# Designing a nanobody against amphibian mitochondrial glutaredoxin-2

The target is mitochondrial glutaredoxin-2 from an amphibian: MWRAVPALGCRYGARRRFGRFRTWRMGGSSSSPSEQLDPAAVKLVEETISDNCVVIFSKTACPFCVMAKNVFNDINVNYTAVELDLQANGRQLQAVLHHMTGAGTVPRVFVNGRCIGGGTDTRKLHQEGKLLPMVRSCVFRSEN

The starting nanobody, numbered sequentially: EVQLVESGGGLVQAGGSLRLSCVASGIIGGLGRMAWYRQPPGNERDWVATIFYTRISYADSVKGRFTVSRDNAKNTLYLQMNSLEPEDTATYYCWDRFDNIWGQGTLVTVSS

A model of the two together, with the target as the first chain:
């Protein structure tokens, strides 16, 4: 998903600062220390990344999410996609991802329970030859 | 290259407190799955605590006295140790389970 506010610190045509017009942009995420995480969402995220080698938290029309998916398709690796915009608790899931990884933007990509970043991070790891070894090291947790 | 560097060890009186730090560099994905272990003199390494994202577990011997936390912006894992006892004397190690990398350790000595 392109979140409602771009993570890249969107630009507007108006650079006139002062001050008659003020546009608030969320370059960051909501404050984590004062927000309570939904326990069901925490459990779902942690179980999903523990039970599946490659997990992509995604939104259906997100170009960077497509980029991440294509990287795994190109190396013939199956992935589990969780489309947050199709989940009733999508906002709670994003809050968990932000708390866990420092970023709640999509895509959030996990390999073997490890967050490897977003779409461009995934592509970079592939280009550096590091992604496939991580996938091949997958060990599914059966208990903890 | 992944590296973990512990610090904050030293000599402390029984009943005292110390905070250990484990600074990670080169870790992909940050501090998602980490642990603290300790090795008392002449003994094997003992598990102290594990963190997996939001879940933290402690060994019975340290519950209520030790607290794990992390600062993702600084890539640092912490171990706050309170009410220290001579039996807590050990070299403390952090461990990255994702890459199976250990730090070099930091010595904690608790005198009676």
């Amino acid at each position: 998903m392109w979140r409602a506010v771009p993570a890249l610190g969107c630009r507007y045509g108006a650079r006139r600062r002062f001050g008659r017009f003020r546009t608030w942009r969320m370059g960051g995420s909501s404050s984590s220390p004062s927000e309570q995480l939904d326990p069901a969402a925490v459990k779902l995220v942690e179980e999903t990344i523990s039970d599946n080698c490659v997990v992509i938290f995604s939104k259906t029309a997100c170009p960077f999410c497509v980029m991440a998916k294509n990287v795994f398709n190109d190396i013939n690796v199956n992935y589990t996609a969780v489309e947050l915009d199709l989940q009733a608790n999508g906002r709670q899931l994003q809050a968990v991802l932000h708390h866990m990884t420092g970023a709640g933007t999509v895509p959030r990509v996990f390999v073997n329970g490890r967050c490897i970043g977003g779409g461009t991070d995934t592509r970079k790891l592939h280009q550096e030859g590091k992604l496939l070894p991580m996938v091949r090291s997958c060990v599914f947790r059966s208990e903890n | 290259e992944v590296q973990l560097v512990e610090s904050g060890g030293g000599l402390v009186q029984a009943g005292g407190s110390l905070r250990l730090s484990c600074v990670a560099s080169g870790i992909i994905g940050g501090l998602g799955r980490m642990a603290w272990y300790r090795q008392p003199p002449g003994n094997e390494r003992d598990w102290v605590a594990t963190i997996f994202y939001t879940r933290i577990s402690y060994a019975d011997s340290v519950k209520g006295r030790f607290t794990v936390s992390r600062d993702n912006a600084k890539n640092t894992l912490y171990l706050q140790m309170n009410s220290l006892e001579p039996e807590d004397t050990a070299t403390y190690y952090c461990w990255d389970r994702f890459d199976n990398i250990w730090g070099q350790g930091t010595l904690v000595t608790v005198s009676s």

All structures and binding changes here come from a model's predictions, not from measurements.

## CDR2 against Glu46 and Ile49

The first mutant is F52M. The binder's Phe52 rests against the target's Glu46 and Ile49. For this variant, the predicted affinity declines. The model cannot place it reliably, so any reason is a guess, but flexible methionine may cover this helical surface less well than a flat ring.

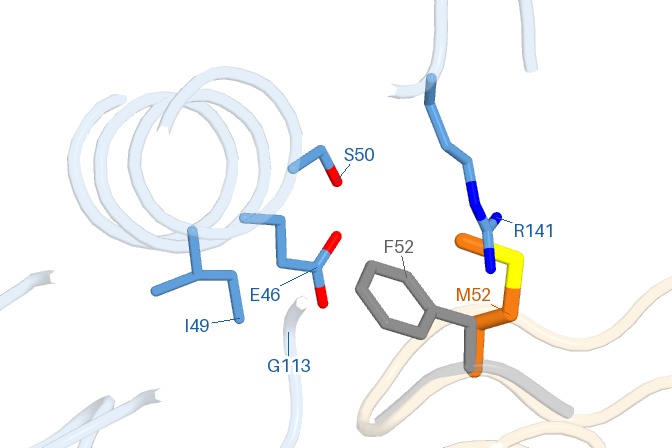
F52M laid onto the parent's pose near Glu46, Ile49 and Ser50, with the old side chain gray, the new one orange and target residues blue. These views use one predicted model apiece and draw its polar contacts as dashes; the text follows the consensus of the predictions, so the two can differ.

Next is Y53F. The binder's Tyr53 touches the target's Ile49, Met100 and Gly113 and hydrogen-bonds to the backbone of Gly113 and Cys115. Once Y53F is introduced, the nanobody is predicted to become a much weaker binder, with no dependable pose. Only the hydroxyl is removed, which suggests its hydrogen bonding anchors the ring.

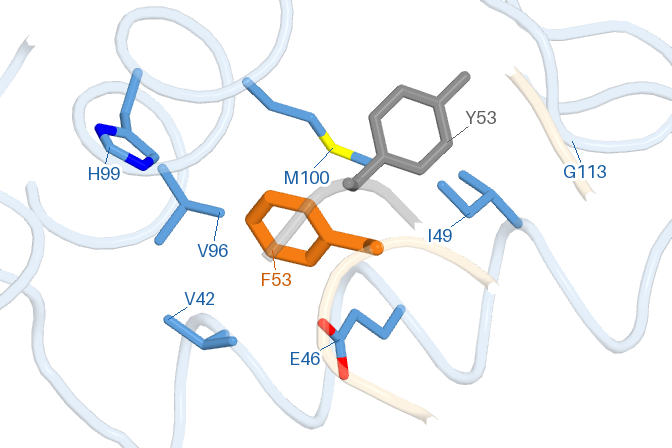
Y53F with the target's Glu46, Ile49, Met100 and Gly113.

Y53F/F98D pairs that substitution with one at the binder's Phe98, which lies against the target's Gly113 and Arg114 and bonds to Arg114 through its backbone. What the pair does, basically, is sharply reduce predicted binding. The pose is again uncertain, and Y53F alone could account for that.

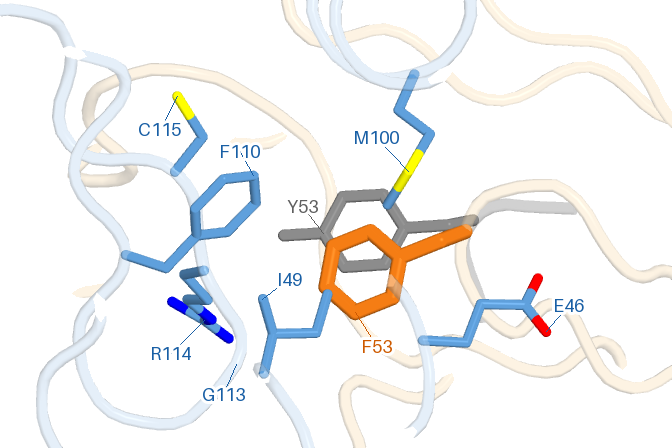
Y53F, from the double mutant, near the target's Ile49, Met100, Gly113 and Cys115.

## CDR1 and CDR3 around Arg114

In I28E/R97K/F98V, the outgoing Ile28 touches the target's Arg114 and Ile116, Arg97 has no stable partner, and Phe98 sits on Gly113 and Arg114. Predicted affinity for the target improves, making this the new parent.

The nanobody shifts position. Glu28 lies against the target's Leu125, Lys130 and Met134 and forms a salt bridge with Lys130. Val98 meets Asn112 and Arg114, while Lys97 only grazes Arg141. The binder's Ile27 now reaches Arg114, and its Gly30 backbone bonds to Arg114 and Cys115. The charge pairing is a plausible contributor, but no single substitution can take the credit.

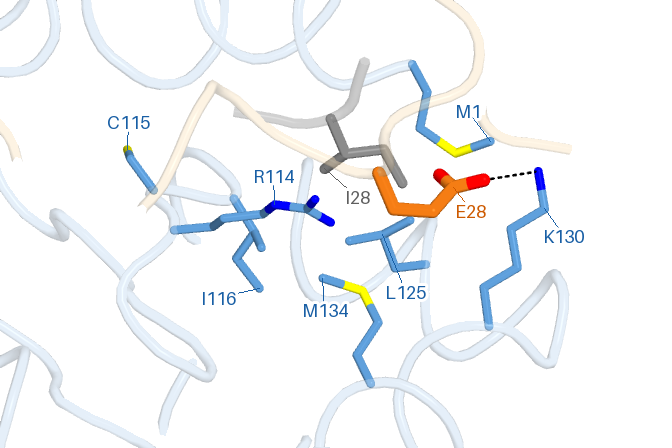
I28E with the target's Arg114, Ile116, Leu125, Lys130 and Met134.

F52W/V98A changes the binder's Phe52, now on the target's Ile49, Ser50 and Gly113, and Val98, on Asn112 and Arg114. For this mutant, predicted binding is far lower. Trp52 keeps the old contacts and adds a hydrogen bond to the Gly113 backbone, but Ala98 has only a backbone bond to Asn112. The binder's Tyr53 also leaves Glu46, and its Asn72 loses a bond to Met100. Either the bulkier ring or the lost valine packing could be responsible.

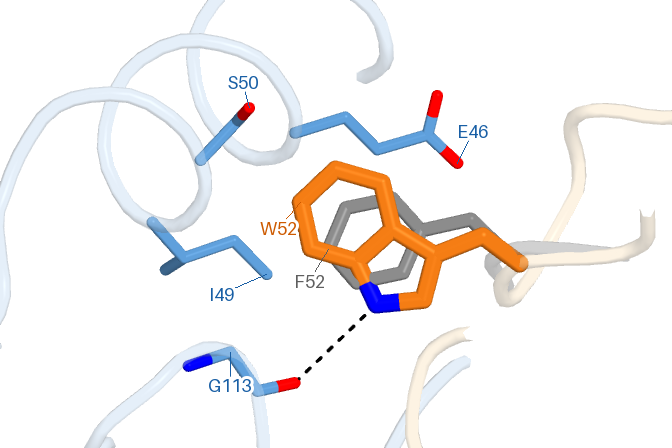
F52W beside the target's Glu46, Ile49, Ser50 and Gly113.

## The CDR1 loop and neighbouring Tyr53

G29W/R33S/Y53F replaces Gly29, which brushes the target's Cys115 and Ile116; Arg33, which sits near the like-charged Arg141; and Tyr53, which touches Glu46, Ile49, Met100 and Gly113 and bonds to the Gly113 backbone. With these, the binder appears in the model to bind much less tightly. No trustworthy pose emerges, and Y53F obscures what the other two do.

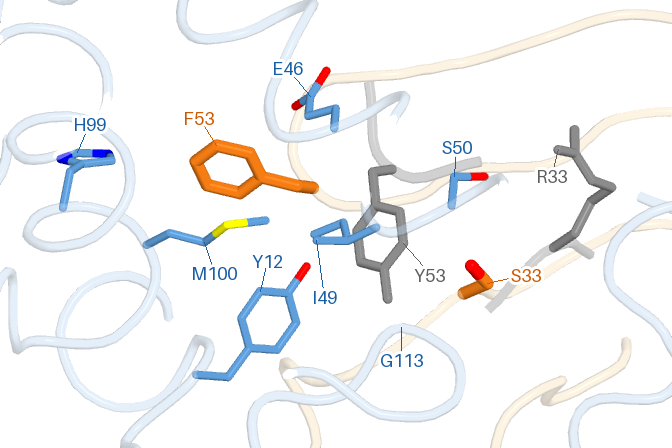
Y53F and R33S, with the target's Glu46, Ile49, Ser50 and Met100.

G30K/R33E/Y53H revisits Arg33 and Tyr53 and also replaces Gly30, whose backbone bonds to the target's Arg114 and Cys115. For this variant, the computed affinity declines. Lys30 keeps only the Cys115 bond, and Glu33 finds no lasting partner. His53 retains the Gly113 hydrogen bond and touches Ile49 and Met100, but not Glu46. A ring that still donates a hydrogen bond may explain why the drop is milder than in the Y53F mutants.

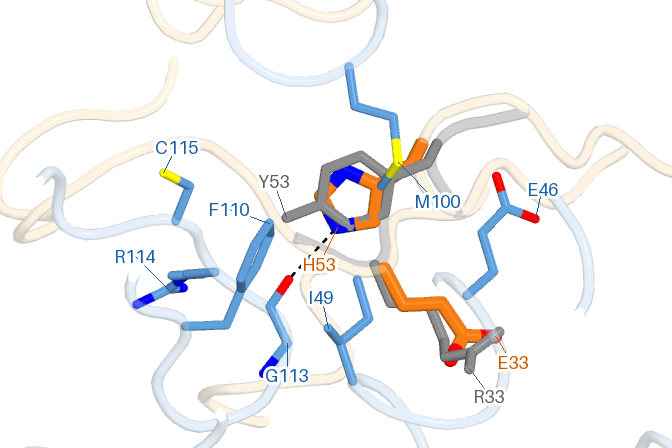
Y53H and R33E, with the target's Glu46, Ile49, Met100 and Gly113.

G29M/Y53F/V98Y alters Gly29 beside the target's Cys115, Tyr53 at Gly113, and Val98 on Asn112 and Arg114. Once these are introduced, the nanobody is expected to be a far weaker binder. Its placement is unresolved, as in every mutant carrying Phe53, so little can be said about the larger residues at 29 and 98.

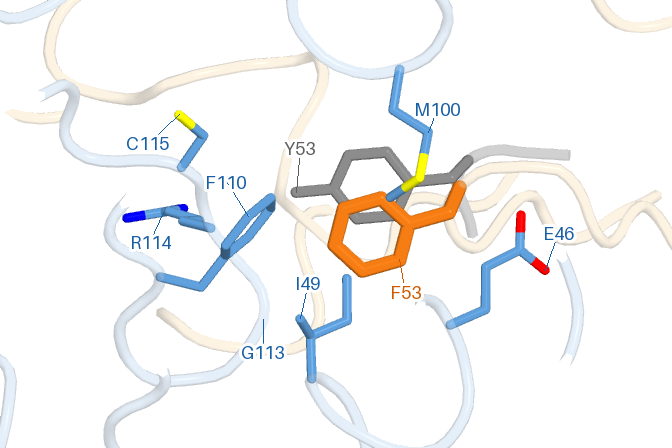
Y53F, with the triple mutant laid onto the parent's pose, near the target's Ile49, Met100 and Gly113.

L31G removes a binder leucine that only skims the target's Arg114. What L31G does is boost predicted binding, and it becomes the parent. The Gly31 backbone takes over the bond to Arg114 from Gly30, and Val98 gains a backbone bond to the target's Ser137. The binder's Arg33 is no longer near Arg141, though Asn72 loses its Met100 bond. Glycine's flexibility probably lets the loop settle more comfortably.

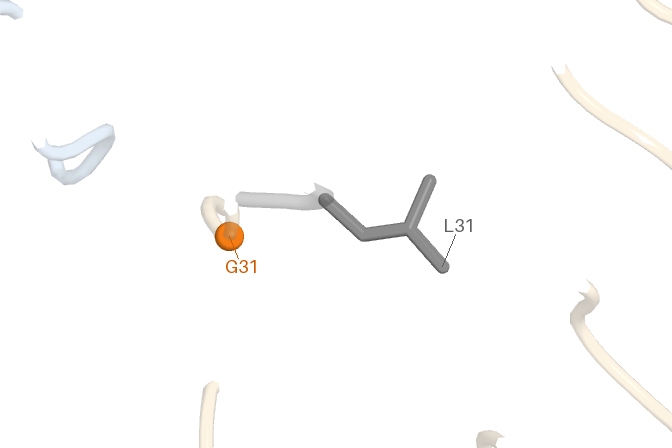
L31G, with the old binder laid onto the new pose and no target residue close enough to draw.

## Across the three loops

F52L swaps out the binder's ring that covers the target's Ile49, Ser50 and Gly113. Predicted affinity for the target worsens greatly. The pose moves, and Leu52 touches only Glu46. The binder's Tyr53 gains a bond to Cys115, but it and Thr54 stop packing against Glu46, and Val98 loses Ser137. Together with F52M, this suggests that shape matters here as well as hydrophobicity.

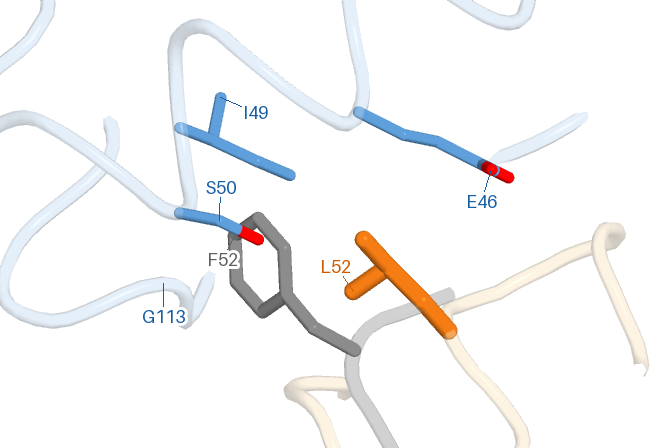
F52L with the target's Glu46, Ile49, Ser50 and Gly113.

G32S/Y53D changes Gly32, lightly touching the target's Gly113 and Arg114, and Tyr53, which lies on Glu46, Ile49 and Met100 and bonds to Gly113. For this pair, modelled binding is much lower, and no clear pose forms. Aspartate lacks both the ring and the donor and would sit near the acidic Glu46, a likely problem, though Ser32 may contribute.

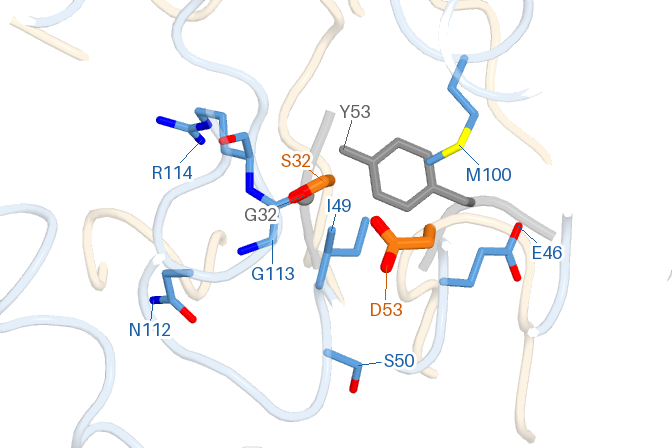
Y53D and G32S laid onto the parent's pose, near the target's Glu46, Ile49, Gly113 and Arg114.

I27D/G29L replaces Ile27, which leans on the target's Arg114, and Gly29, which grazes Arg114, Cys115 and Ile116. With these, the binder appears in the prediction to hold the target far less tightly. The pose shifts, neither new residue keeps a contact, and Glu28 loses Leu125 and Lys130, including its salt bridge. Lost packing at 27 or crowding at 29 may dislodge the loop.

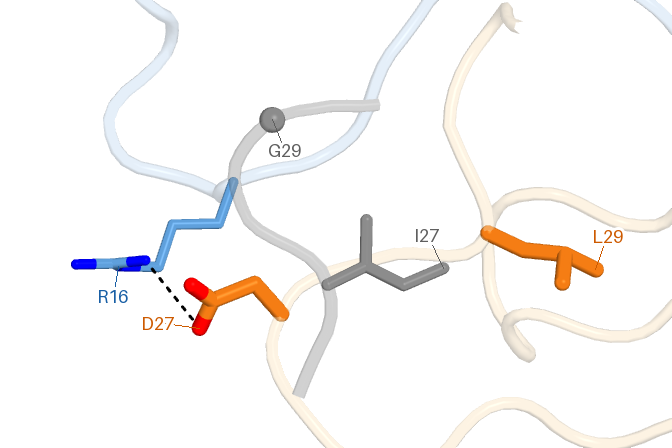
G29L and I27D, with the old binder laid onto the new pose, near the target's Arg16.

F52L/R55Y/K97R changes Phe52 on the target's Ile49, Ser50 and Gly113, Arg55 on Glu46, and Lys97, which now hydrogen-bonds to Asn112. For this variant, the predicted affinity declines steeply, with no reliable docking. F52L is damaging by itself, so the other two cannot be judged.

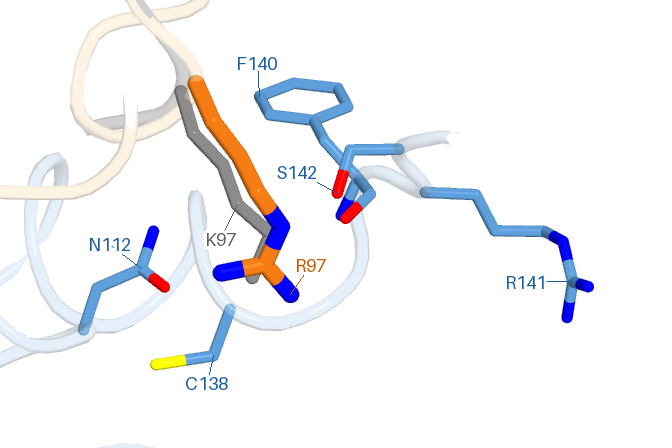
K97R laid onto the parent's pose, near the target's Asn112, Cys138 and Arg141.

## CDR1 along Cys115 and CDR2 at Glu46

G30Y/T54S replaces Gly30, paired backbone to backbone with the target's Cys115, and Thr54, which touches Glu46 and bonds to it through backbone and side chain. Once these are introduced, the nanobody becomes a tighter binder in the model, and the new parent. Tyr30 keeps the Cys115 pairing and lays its ring on the target's Met100 and Thr101. Ser54 preserves the Glu46 hydrogen bonds without the packing. The added aromatic contact is the likelier cause, although the two are not tested separately.

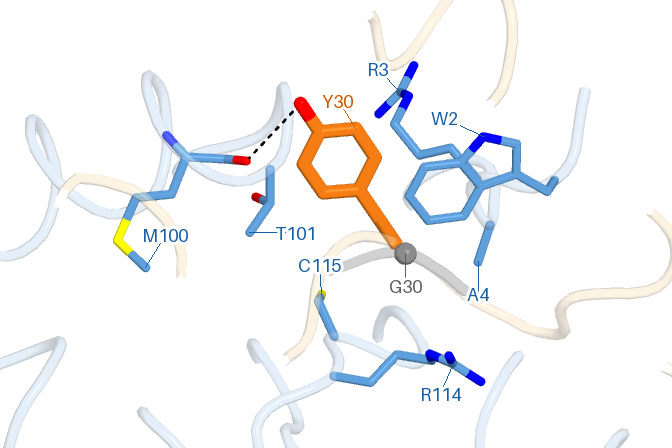
G30Y with the target's Met100, Thr101, Arg114 and Cys115.

E28T/Y30G changes Glu28, which touches the target's Leu125 and salt-bridges to Lys130, and Tyr30, on Met100 and Thr101. What this does is reduce predicted binding, so the parent stays. Thr28 touches Leu125 and Met134 but makes no salt bridge, and Gly30 retains only the Cys115 pairing. Either loss could explain the decline.

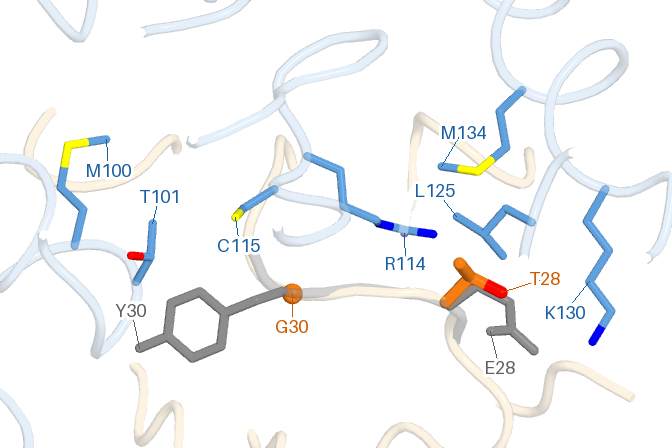
E28T and Y30G with the target's Met100, Thr101, Leu125 and Lys130.

## What the target wants from a binder

The best design carries I28E/G30Y/L31G/T54S/R97K/F98V. It has a confidently modelled interface and is predicted to bind far better than the start.

Final sequence: EVQLVESGGGLVQAGGSLRLSCVASGIEGYGGRMAWYRQPPGNERDWVATIFYSRISYADSVKGRFTVSRDNAKNTLYLQMNSLEPEDTATYYCWDKVDNIWGQGTLVTVSS

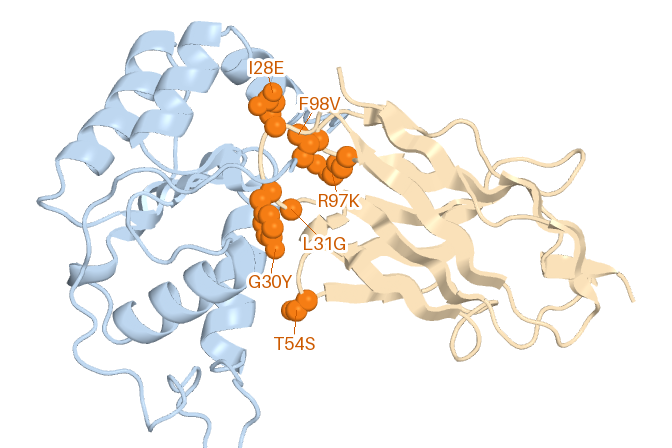
The final complex, with the target pale blue, the binder pale orange and side chains that differ from the start as orange spheres.

The predictions favor two aromatics in CDR2: Phe52 over the target's Ile49 and Ser50, and Tyr53 against Ile49 and Met100, with its hydroxyl available to the Gly113 backbone. Beside them, a small hydroxyl residue at 54 bonds to the target's Glu46.

In CDR1, they favor glycine at 31 for a backbone bond to the target's Arg114. With less certainty, because these arrive in combinations, they favor an acid at 28 facing Lys130 and tyrosine at 30 covering Met100 and Thr101. Arg114 is also held by the binder's Ile27 and Val98 and by salt bridges from Asp96 and Asp99, although those aspartates are never varied.

The clearest things to avoid are removing the Tyr53 hydroxyl and putting an aliphatic side chain at 52. Tryptophan at 52 and bulky residues at 29 also appear only in mutants predicted to bind worse, but always alongside other substitutions.